The starting design is an antibody Fv modelled against a largely helical face of a LAGLIDADG homing endonuclease from Bacillota.

Target: MVDNNTIMESGICIECGAKGIDGLSCYEMFQFPLVWEHNDPKLYDLHFWLVSCYMIQHPSNYTEDGYNLLIKLFTHAYDNKWGTDYILRKNRELVLKIGKITNPLPNHKRKRIYRKWSMTIEDIYINGEKNAINNISKWRDMIRKDLQI

Starting design: VH: DVQLQESGPSLVKPSQTLSLTCSVTGDSISSYYLSWIRKFPGNRLEYMGYVMDFMYIVYNPSLKSRISITRDTSKNQYYLDLNSVTTEDTATYYCANWGYAYWGQGTLVTVSA VL: DIVLTQSPATLSVTPGNSVSLSCRASQSVKILFHWYQQKSHESPRLLIKYTKILESGIPSRFSGSGSGTDFTLSINSVETEDFGMYFCQQIFSPNKTFGGGTKLEIK

Structure prediction before any mutation:
Amino acid sequence: MVDNNTIMESGICIECGAKGIDGLSCYEMFQFPLVWEHNDPKLYDLHFWLVSCYMIQHPSNYTEDGYNLLIKLFTHAYDNKWGTDYILRKNRELVLKIGKITNPLPNHKRKRIYRKWSMTIEDIYINGEKNAINNISKWRDMIRKDLQI
Amino acid sequence: DVQLQESGPSLVKPSQTLSLTCSVTGDSISSYYLSWIRKFPGNRLEYMGYVMDFMYIVYNPSLKSRISITRDTSKNQYYLDLNSVTTEDTATYYCANWGYAYWGQGTLVTVSA
Amino acid sequence: DIVLTQSPATLSVTPGNSVSLSCRASQSVKILFHWYQQKSHESPRLLIKYTKILESGIPSRFSGSGSGTDFTLSINSVETEDFGMYFCQQIFSPNKTFGGGTKLEIK
């Protein structure tokens, strides 16, 4: 079975430490805010932050270079208060220059290393759609702080 | 007011590469991620794959050896390449955004000698 | 791959009557499940997301239910504009497979 779902052990993500709510994995919980975006233009403006926060906490999806690119893009966008259009242009430029971004290994062969985070997809999912704008913004802030760089 | 539009050849010969473009206009919502889906004669839909921010790509395993989904961010365009086609690849090809609220109109590609 | 089996393949109904369309998954997809309508010569249209949440702009006569492996789309008092194809989709796995479709046609 080809599977890009996150790996949960005893209901806890072995990579980011999020607890599965309603019996969902991290990947499954992540599907909810992605769909919520279509009902709220202000939430859609946070799309880059939603995706980057999730992916930063699941580094097994990337090569080392790809993950370092993601971290650099996130921190520069955060620290310089880049708007969405500028972030998209910078992302496109960086990806074109570096080449291989995603982990070529099948999901079951990927190495996963746990890291503790102050806030995860669990907090976005459990607090629901009406709180999503505030909670994704907080998630971004907490990741920036947790990165300590 | 996002619009997705597929374009490319309507006829491809067996063993060639089928190449399609999805152009995105309007609000840039779908510039982050895009899926390709095809509909066979007989009304069966098949998920082909998607590309998301940071070149995170997922392919249908049955197509993985033949499919490539790429994008040109400066043109707001996404591309589907399907290698070594056979008549069984005859279908209407759609692009759609994440969440599947916006679909292109579809383009029929016939694979025939 | 997760296989979705829709039944019946064709459903004939007189406008004003109510119908239920079935979709069965080969393994549990929890609630990560969508329904689509496709009319002739149109692109698919999202109706129901996450098993039971109505997409914006979809009439309230549409509803969804189920969980795990068995899912149902219900249309209360079918209207003439409802005829066409209906597809289910799971988004539980990265390969987000569709069902084979049910054709809803006038009786």
């Amino acid at each position: 079975m080809v599977d890009n779902n996150t790996i949960m052990e005893s209901g806890i993500c072995i990579e980011c430490g999020a607890k599965g709510i309603d019996g969902l994995s991290c990947y499954e919980m992540f599907q909810f805010p992605l769909v919520w975006e279509h009902n709220d233009p202000k939430l859609y403006d946070l799309h880059f932050w939603l995706v980057s926060c999730y992916m930063i906490q699941h580094p097994s999806n990337y090569t080392e270079d790809g993950y370092n690119l993601l971290i650099k893009l996130f921190t520069h966008a955060y620290d310089n208060k880049w708007g969405t259009d500028y972030i998209l242009r910078k992302n496109r430029e960086l990806v074109l220059k570096i080449g291989k971004i995603t982990n070529p290994l099948p999901n079951h062969k990927r190495k996963r290393i746990y890291r503790k985070w102050s806030m995860t997809i669990e907090d976005i999912y459990i607090n629901g759609e009406k709180n999503a704008i505030n909670n994704i913004s907080k998630w971004r802030d907490m990741i920036r702080k947790d990165l300590q760089i | 007011d996002v619009q997705l539009q597929e374009s490319g050849p309507s006829l491809v010969k067996p063993s060639q590469t089928l190449s399609l473009t999805c152009s995105v206009t309007g609000d840039s919502i779908s510039s982050y991620y895009l899926s390709w889906i095809r509909k066979f004669p007989g009304n069966r839909l098949e998920y082909m794959g998607y590309v998301m921010d940071f070149m995170y790509i997922v392919y249908n395993p049955s197509l993985k050896s033949r499919i490539s989904i790429t994008r040109d961010t400066s043109k707001n365009q996404y591309y589907l390449d399907l290698n070594s086609v056979t008549t069984e690849d005859t279908a209407t090809y759609y692009c759609a955004n994440w969440g599947y609220a916006y679909w292109g109109q579809g383009t029929l590609v016939t694979v025939s000698a | 791959d997760i296989v979705l089996t829709q039944s019946p393949a064709t459903l004939s109904v007189t406008p004003g009557n109510s119908v239920s369309l079935s979709c069965r998954a080969s393994q549990s997809v929890k609630i990560l499940f969508h329904w689509y309508q496709q009319k002739s010569h149109e692109s698919p249209r999202l109706l129901i997301k996450y098993t039971k949440i109505l997409e914006s702009g979809i009439p309230s006569r549409f509803s969804g239910s189920g969980s795990g492996t068995d899912f149902t789309l219900s249309i209360n008092s079918v209207e003439t504009e409802d005829f066409g194809m209906y597809f289910c989709q799971q988004i539980f796995s990265p390969n987000k497979t569709f069902g084979g479709g049910t054709k809803l046609e006038i009786k």

No experiment stands behind these structures or outcomes; all are computed predictions. Numbering runs sequentially along each chain. Antibody residues are marked heavy or light, and unmarked residues are the target's.

Heavy Phe54, in CDR-H2, sits among Phe48, Val51, Leu70 and Leu73. CDR-H1 meets Tyr44 and His47, and heavy Trp98 in CDR-H3 rests on Leu34. The light chain covers Tyr27, Glu28, Phe32 and Val35. Each round makes replacements in the baseline, the best design so far.

Problem 1. Is heavy Met52Ser + heavy Phe54Leu + heavy Tyr102Val + light Ser93Asp harmful or helpful?

Solution. Harmful, the prediction says, and no reliable pose emerges. Shrinking the CDR-H2 side chains that covered Val51 and its hydrophobic neighbours may remove an anchor, but there are no new contacts to confirm this.

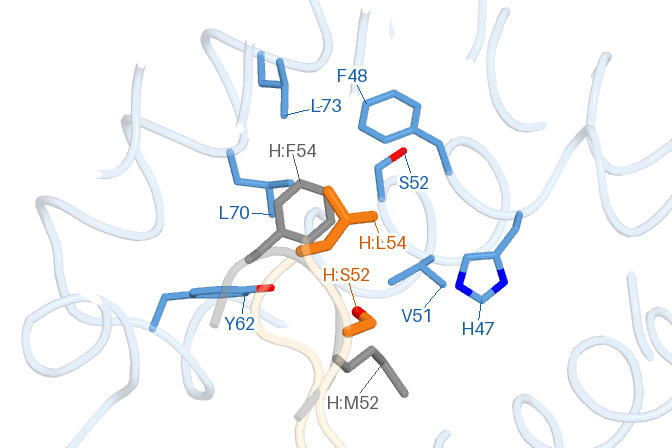
Heavy Phe54Leu + heavy Met52Ser near Phe48, Val51 and Leu70, with old side chains gray, new ones orange and target residues blue. These views use one predicted model apiece and draw its polar contacts as dashes; only those that persist from model to model count as bonds in the text.

Problem 2. Is binding better after heavy Tyr56Phe + heavy Val58Asp + heavy Tyr100Met + light Phe92Leu, or not?

Solution. Far better, as predicted binding goes, and this becomes the baseline. The pose shifts. Without its hydroxyl, heavy Phe56 adds Phe30 and Val51 to its Met55 contact, plausibly suiting that nonpolar patch. Heavy Asp58 hydrogen-bonds to Tyr27, where valine had no lasting contact. Light Leu92, in CDR-L3, keeps Glu28, while heavy position 100 remains without a steady partner. No replacement can be credited alone.

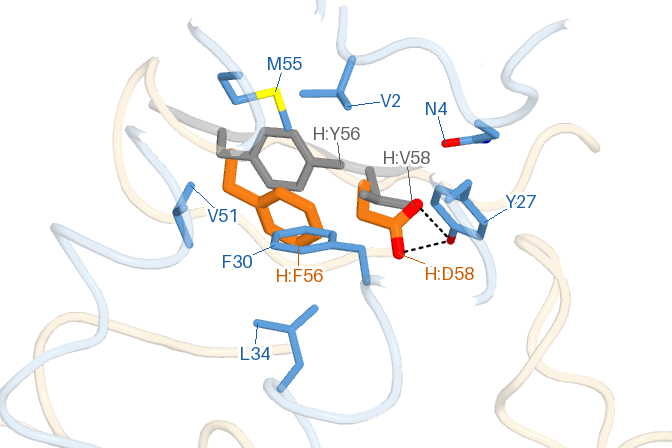
Heavy Tyr56Phe + heavy Val58Asp near Tyr27, Phe30 and Met55, with the old binder laid onto the new pose.

Problem 3. Is heavy Trp98Val + heavy Gly99Gln + light Pro94Tyr tolerated without loss of affinity?

Solution. No, predicted affinity falls. Heavy Trp98 lay against Leu34, His38 and Tyr44, whereas valine only grazes Tyr44. Light Tyr94 loosens proline's contact with Tyr27. Heavy Gln99 gains packing against Val35 and His38, apparently too little to compensate.

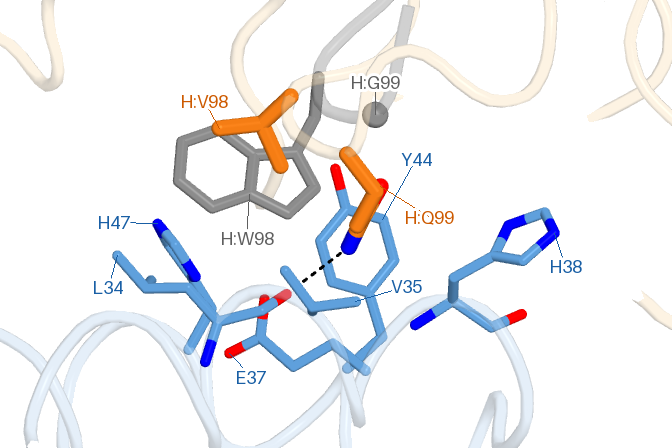
Heavy Trp98Val + heavy Gly99Gln near Leu34, His38 and Tyr44.

Problem 4. Does heavy Phe54Arg + heavy Phe56Leu + heavy Asp58Glu + light Leu32Val cost us anything in binding?

Solution. Yes, a great deal of predicted binding. Heavy Arg54 hydrogen-bonds to the backbone of Val95 and Gly99 but abandons Leu69, Leu70 and Ile101, probably poor company for a charge. Heavy Leu56 loses Phe30 and light Val32 loses Val35, while heavy Glu58 keeps the Tyr27 bond.

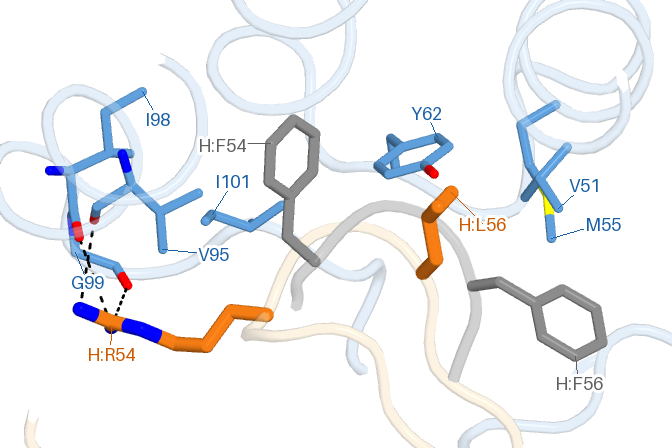
Heavy Phe54Arg + heavy Phe56Leu near Met55, Val95 and Gly99.

Problem 5. Could heavy Tyr32Phe + light Tyr50Phe weaken the interaction?

Solution. Unlikely; it is expected to stay similar, and the baseline stands. Light Phe50 gives up the hydrogen bond to Trp36 but keeps Val35 and gains Phe32. The ring at heavy position 32 trades Leu88 for Tyr44. These exchanges seem to balance.

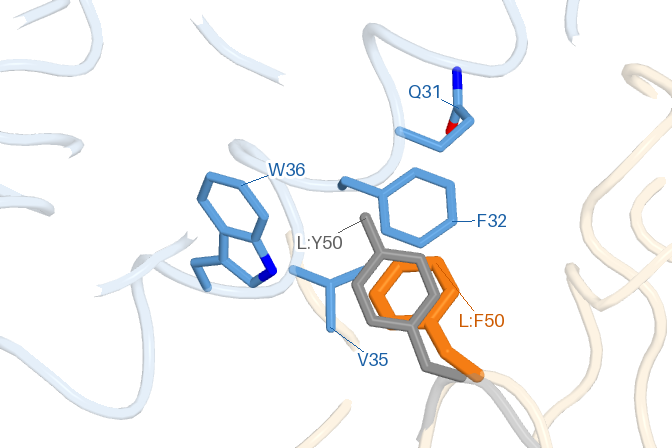
Light Tyr50Phe near Phe32, Val35 and Trp36, with the old binder laid onto the new pose.

Problem 6. Is heavy Met52Leu + heavy Gly99Leu harmful or helpful?

Solution. Helpful, by the prediction, and both carry forward. Heavy Leu52 keeps His47 and adds Leu34, while heavy Leu99 settles against His38, which glycine only brushed. Either or both may fill spare room along the helix.

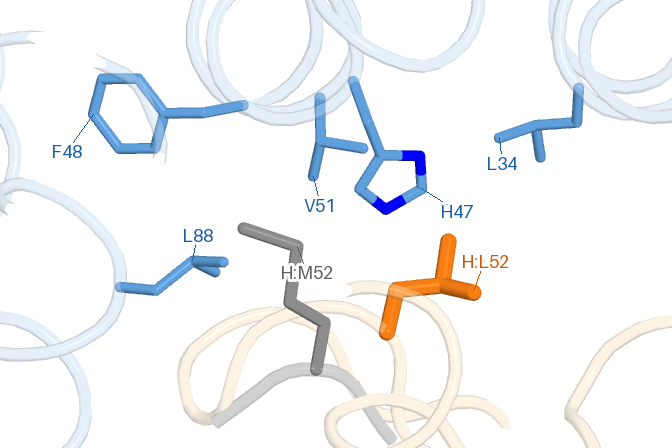
Heavy Met52Leu near Leu34, His47 and Val51.

Problem 7. Is binding better after heavy Ser30Asp + heavy Ser31Arg + light Pro94Ile, or not?

Solution. Better, yes, in the model, and this is the new baseline. The serines made little contact. Now heavy Asp30 forms a salt bridge with Arg92, and heavy Arg31 lies against Tyr44 with a backbone hydrogen bond. Light Ile94 keeps Tyr27 and adds Asn4 and Asn5. Any of these additions could contribute.

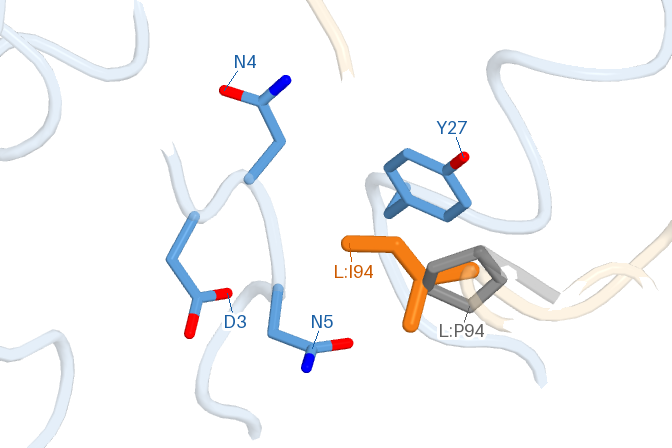
Light Pro94Ile near Asn4, Asn5 and Tyr27.

Problem 8. Is heavy Asp53Lys + heavy Leu99Ile + light Leu32Tyr + light Leu92His tolerated without loss of affinity?

Solution. No, computed affinity drops sharply. Light His92 keeps Leu24 but loses Glu28 and Phe32. Light Tyr32 bonds to Tyr125 but leaves Val35, which heavy Ile99 picks up. Heavy Lys53 moves from His47 to Leu88. Hydrogen bonds to His47 and Tyr27 vanish elsewhere, suggesting a disturbed fit across both chains.

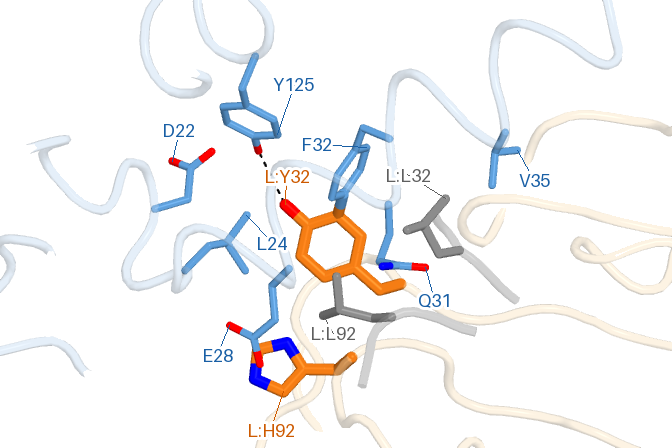
Light Leu92His + light Leu32Tyr near Leu24, Phe32 and Tyr125.

Problem 9. Does heavy Phe54Trp + light Leu32Tyr + light Ile91Thr + light Leu92Gln cost us anything in binding?

Solution. Yes, the predicted loss is large, and the antibody cannot be placed with confidence. Tryptophan may crowd the site around Phe48 and Leu70, and more polar light-chain residues may suit Phe32 and Val35 poorly, but both ideas are conjecture.

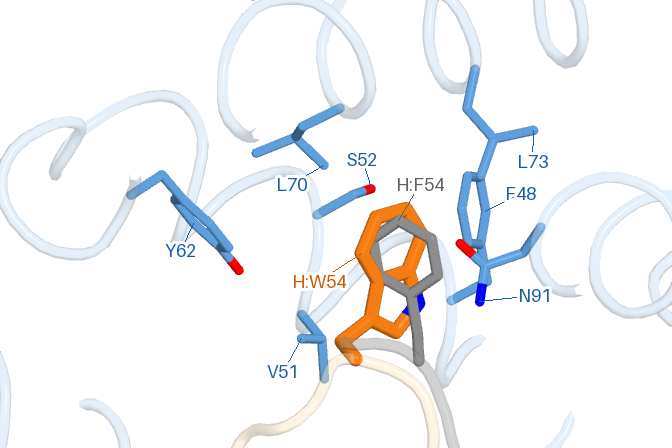
Heavy Phe54Trp near Phe48, Leu70 and Leu73.

Problem 10. Could heavy Leu99His + light Leu32His weaken the interaction?

Solution. Yes, it is expected to. Both histidines keep the leucines' partners, and light His32 even bonds to the Gln31 backbone, so local contacts do not explain the result. Losses elsewhere, including the salt bridge from light Lys30 to Asp22, may matter.

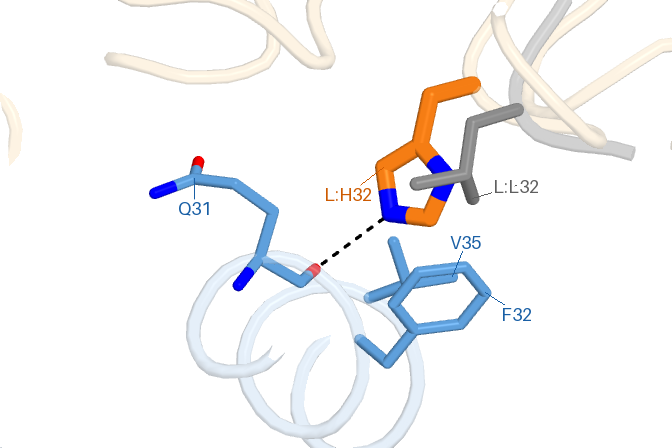
Light Leu32His near Gln31, Phe32 and Val35.

Problem 11. Is heavy Asp53His + heavy Asp58Gln + light Ile94His harmful or helpful?

Solution. Harmful, as modelled. Heavy Gln58 still touches Tyr27 but no longer hydrogen-bonds to it. Heavy His53 swaps His47 for Phe48, and light His94 bonds to Asn5 while losing Asn4. Heavy Tyr50 gains a Tyr27 bond and heavy Tyr33 loses its His47 bond, so the rearranged polar network may simply fit less well.

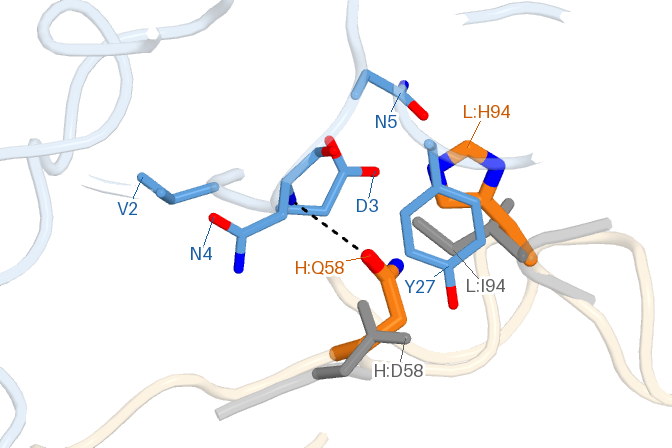
Light Ile94His + heavy Asp58Gln near Asn4, Asn5 and Tyr27.

Problem 12. Is binding better after heavy Tyr32Asn + light Leu32Ile + light Leu92Phe + light Ile94Leu, or not?

Solution. It is predicted to be far worse. Light Ile32 loses Val35, light Phe92 loses Phe32, and light Leu94 loses Asn4. All remain hydrophobic, which suggests that shape matters here. Heavy Asn32 gives up only a faint touch on Tyr44.

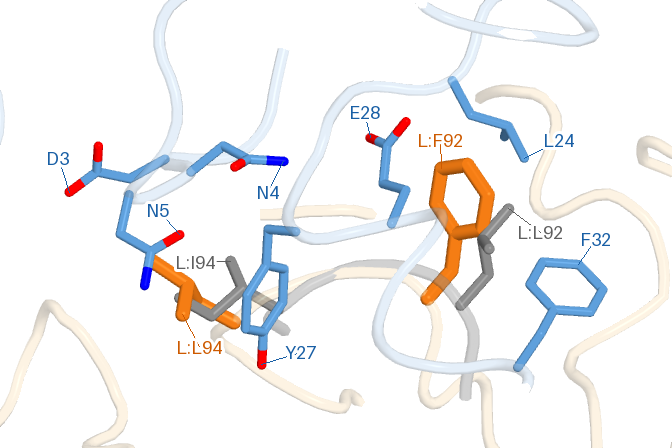
Light Leu92Phe + light Ile94Leu near Asn4, Tyr27 and Phe32.

Problem 13. Is heavy Trp98Gly + light Lys30His + light Ile94Lys tolerated without loss of affinity?

Solution. No, modelled affinity declines. Heavy Gly98 has no side chain to cover Leu34, and light His30 loses Leu24 and the Asp22 salt bridge. Light Lys94 keeps isoleucine's partners and adds Asp3, making the other replacements likelier causes.

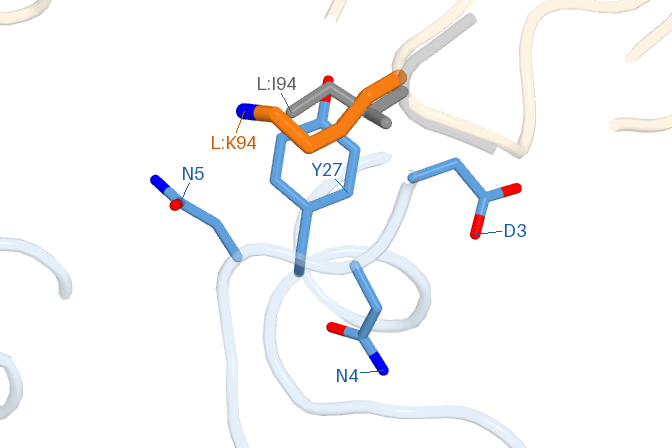
Light Ile94Lys near Asp3, Asn4 and Tyr27.

Problem 14. Does heavy Phe56Thr + heavy Leu99Thr + light Ile91Gln cost us anything in binding?

Solution. Yes, predicted binding weakens. Heavy Thr56 keeps Met55 and bonds to Tyr62, but loses the ring's reach to Asn4, Phe30, Val51 and Tyr54, probably the main cost. Heavy Thr99 retains His38, and light Gln91 packs more closely against Val35.

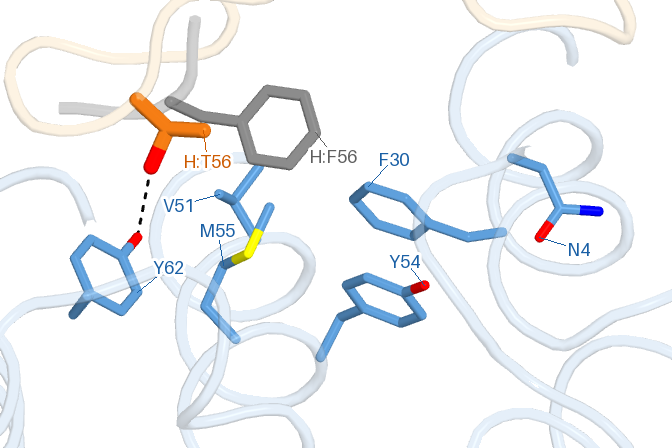
Heavy Phe56Thr near Phe30, Met55 and Tyr62.

Problem 15. Could heavy Asp58Ile + light Leu92Met weaken the interaction?

Solution. Yes, and greatly, by the prediction. Heavy Ile58 still touches Tyr27, but its side chain cannot make aspartate's hydrogen bonds to Asn4 and Tyr27. Light Met92 loses Leu24 and Phe32. The pose shifts and heavy Phe56 leaves Phe30 and Tyr54, so the damage appears to spread.

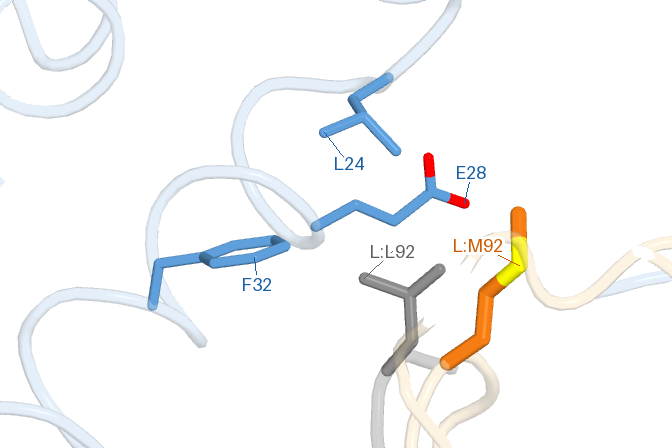
Light Leu92Met near Leu24, Glu28 and Phe32.

The best design is the baseline from round 7, predicted to bind far better than the start, with a confidently modelled interface. It carries the replacements of rounds 2, 6 and 7.

Final design: VH: DVQLQESGPSLVKPSQTLSLTCSVTGDSIDRYYLSWIRKFPGNRLEYMGYVLDFMFIDYNPSLKSRISITRDTSKNQYYLDLNSVTTEDTATYYCANWLMAYWGQGTLVTVSA VL: DIVLTQSPATLSVTPGNSVSLSCRASQSVKILFHWYQQKSHESPRLLIKYTKILESGIPSRFSGSGSGTDFTLSINSVETEDFGMYFCQQILSINKTFGGGTKLEIK

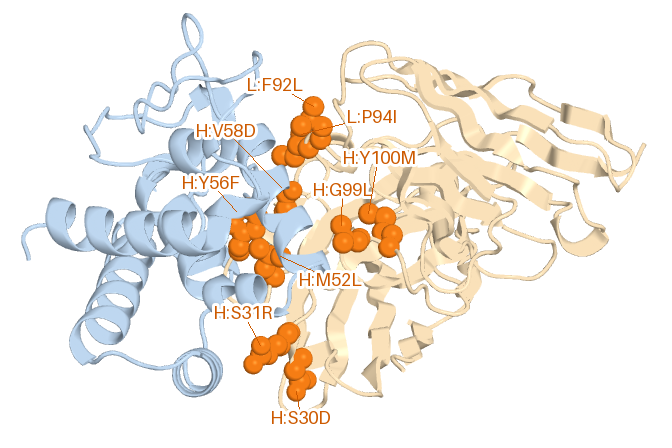
The final complex, with the target pale blue, the binder pale orange and side chains that differ from the start as orange spheres.

Since replacements always came in groups, preferences at single positions are inferences. The predictions favor a hydrophobic CDR-H2, with heavy Phe54 against Phe48, Leu70 and Leu73, heavy Phe56 across Phe30, Val51 and Met55, and heavy Leu52 beside His47. Around it, they favor heavy Asp58 bonding to Asn4 and Tyr27, heavy Asp30 pairing with Arg92, heavy Arg31 on Tyr44, and bulky heavy Trp98 and heavy Leu99 over Leu34 and His38.

On the light chain, they favor leucines at positions 32 and 92 around the target's Phe32, isoleucine at 94 beside Tyr27, and lysine at 30 facing Asp22. They argue against shrinking the aromatic anchors, enlarging or charging heavy Phe54, replacing heavy Asp58, and making the light chain's aliphatic contacts polar or differently shaped. A new hydrogen bond is no assurance of better predicted binding when packing is lost alongside it.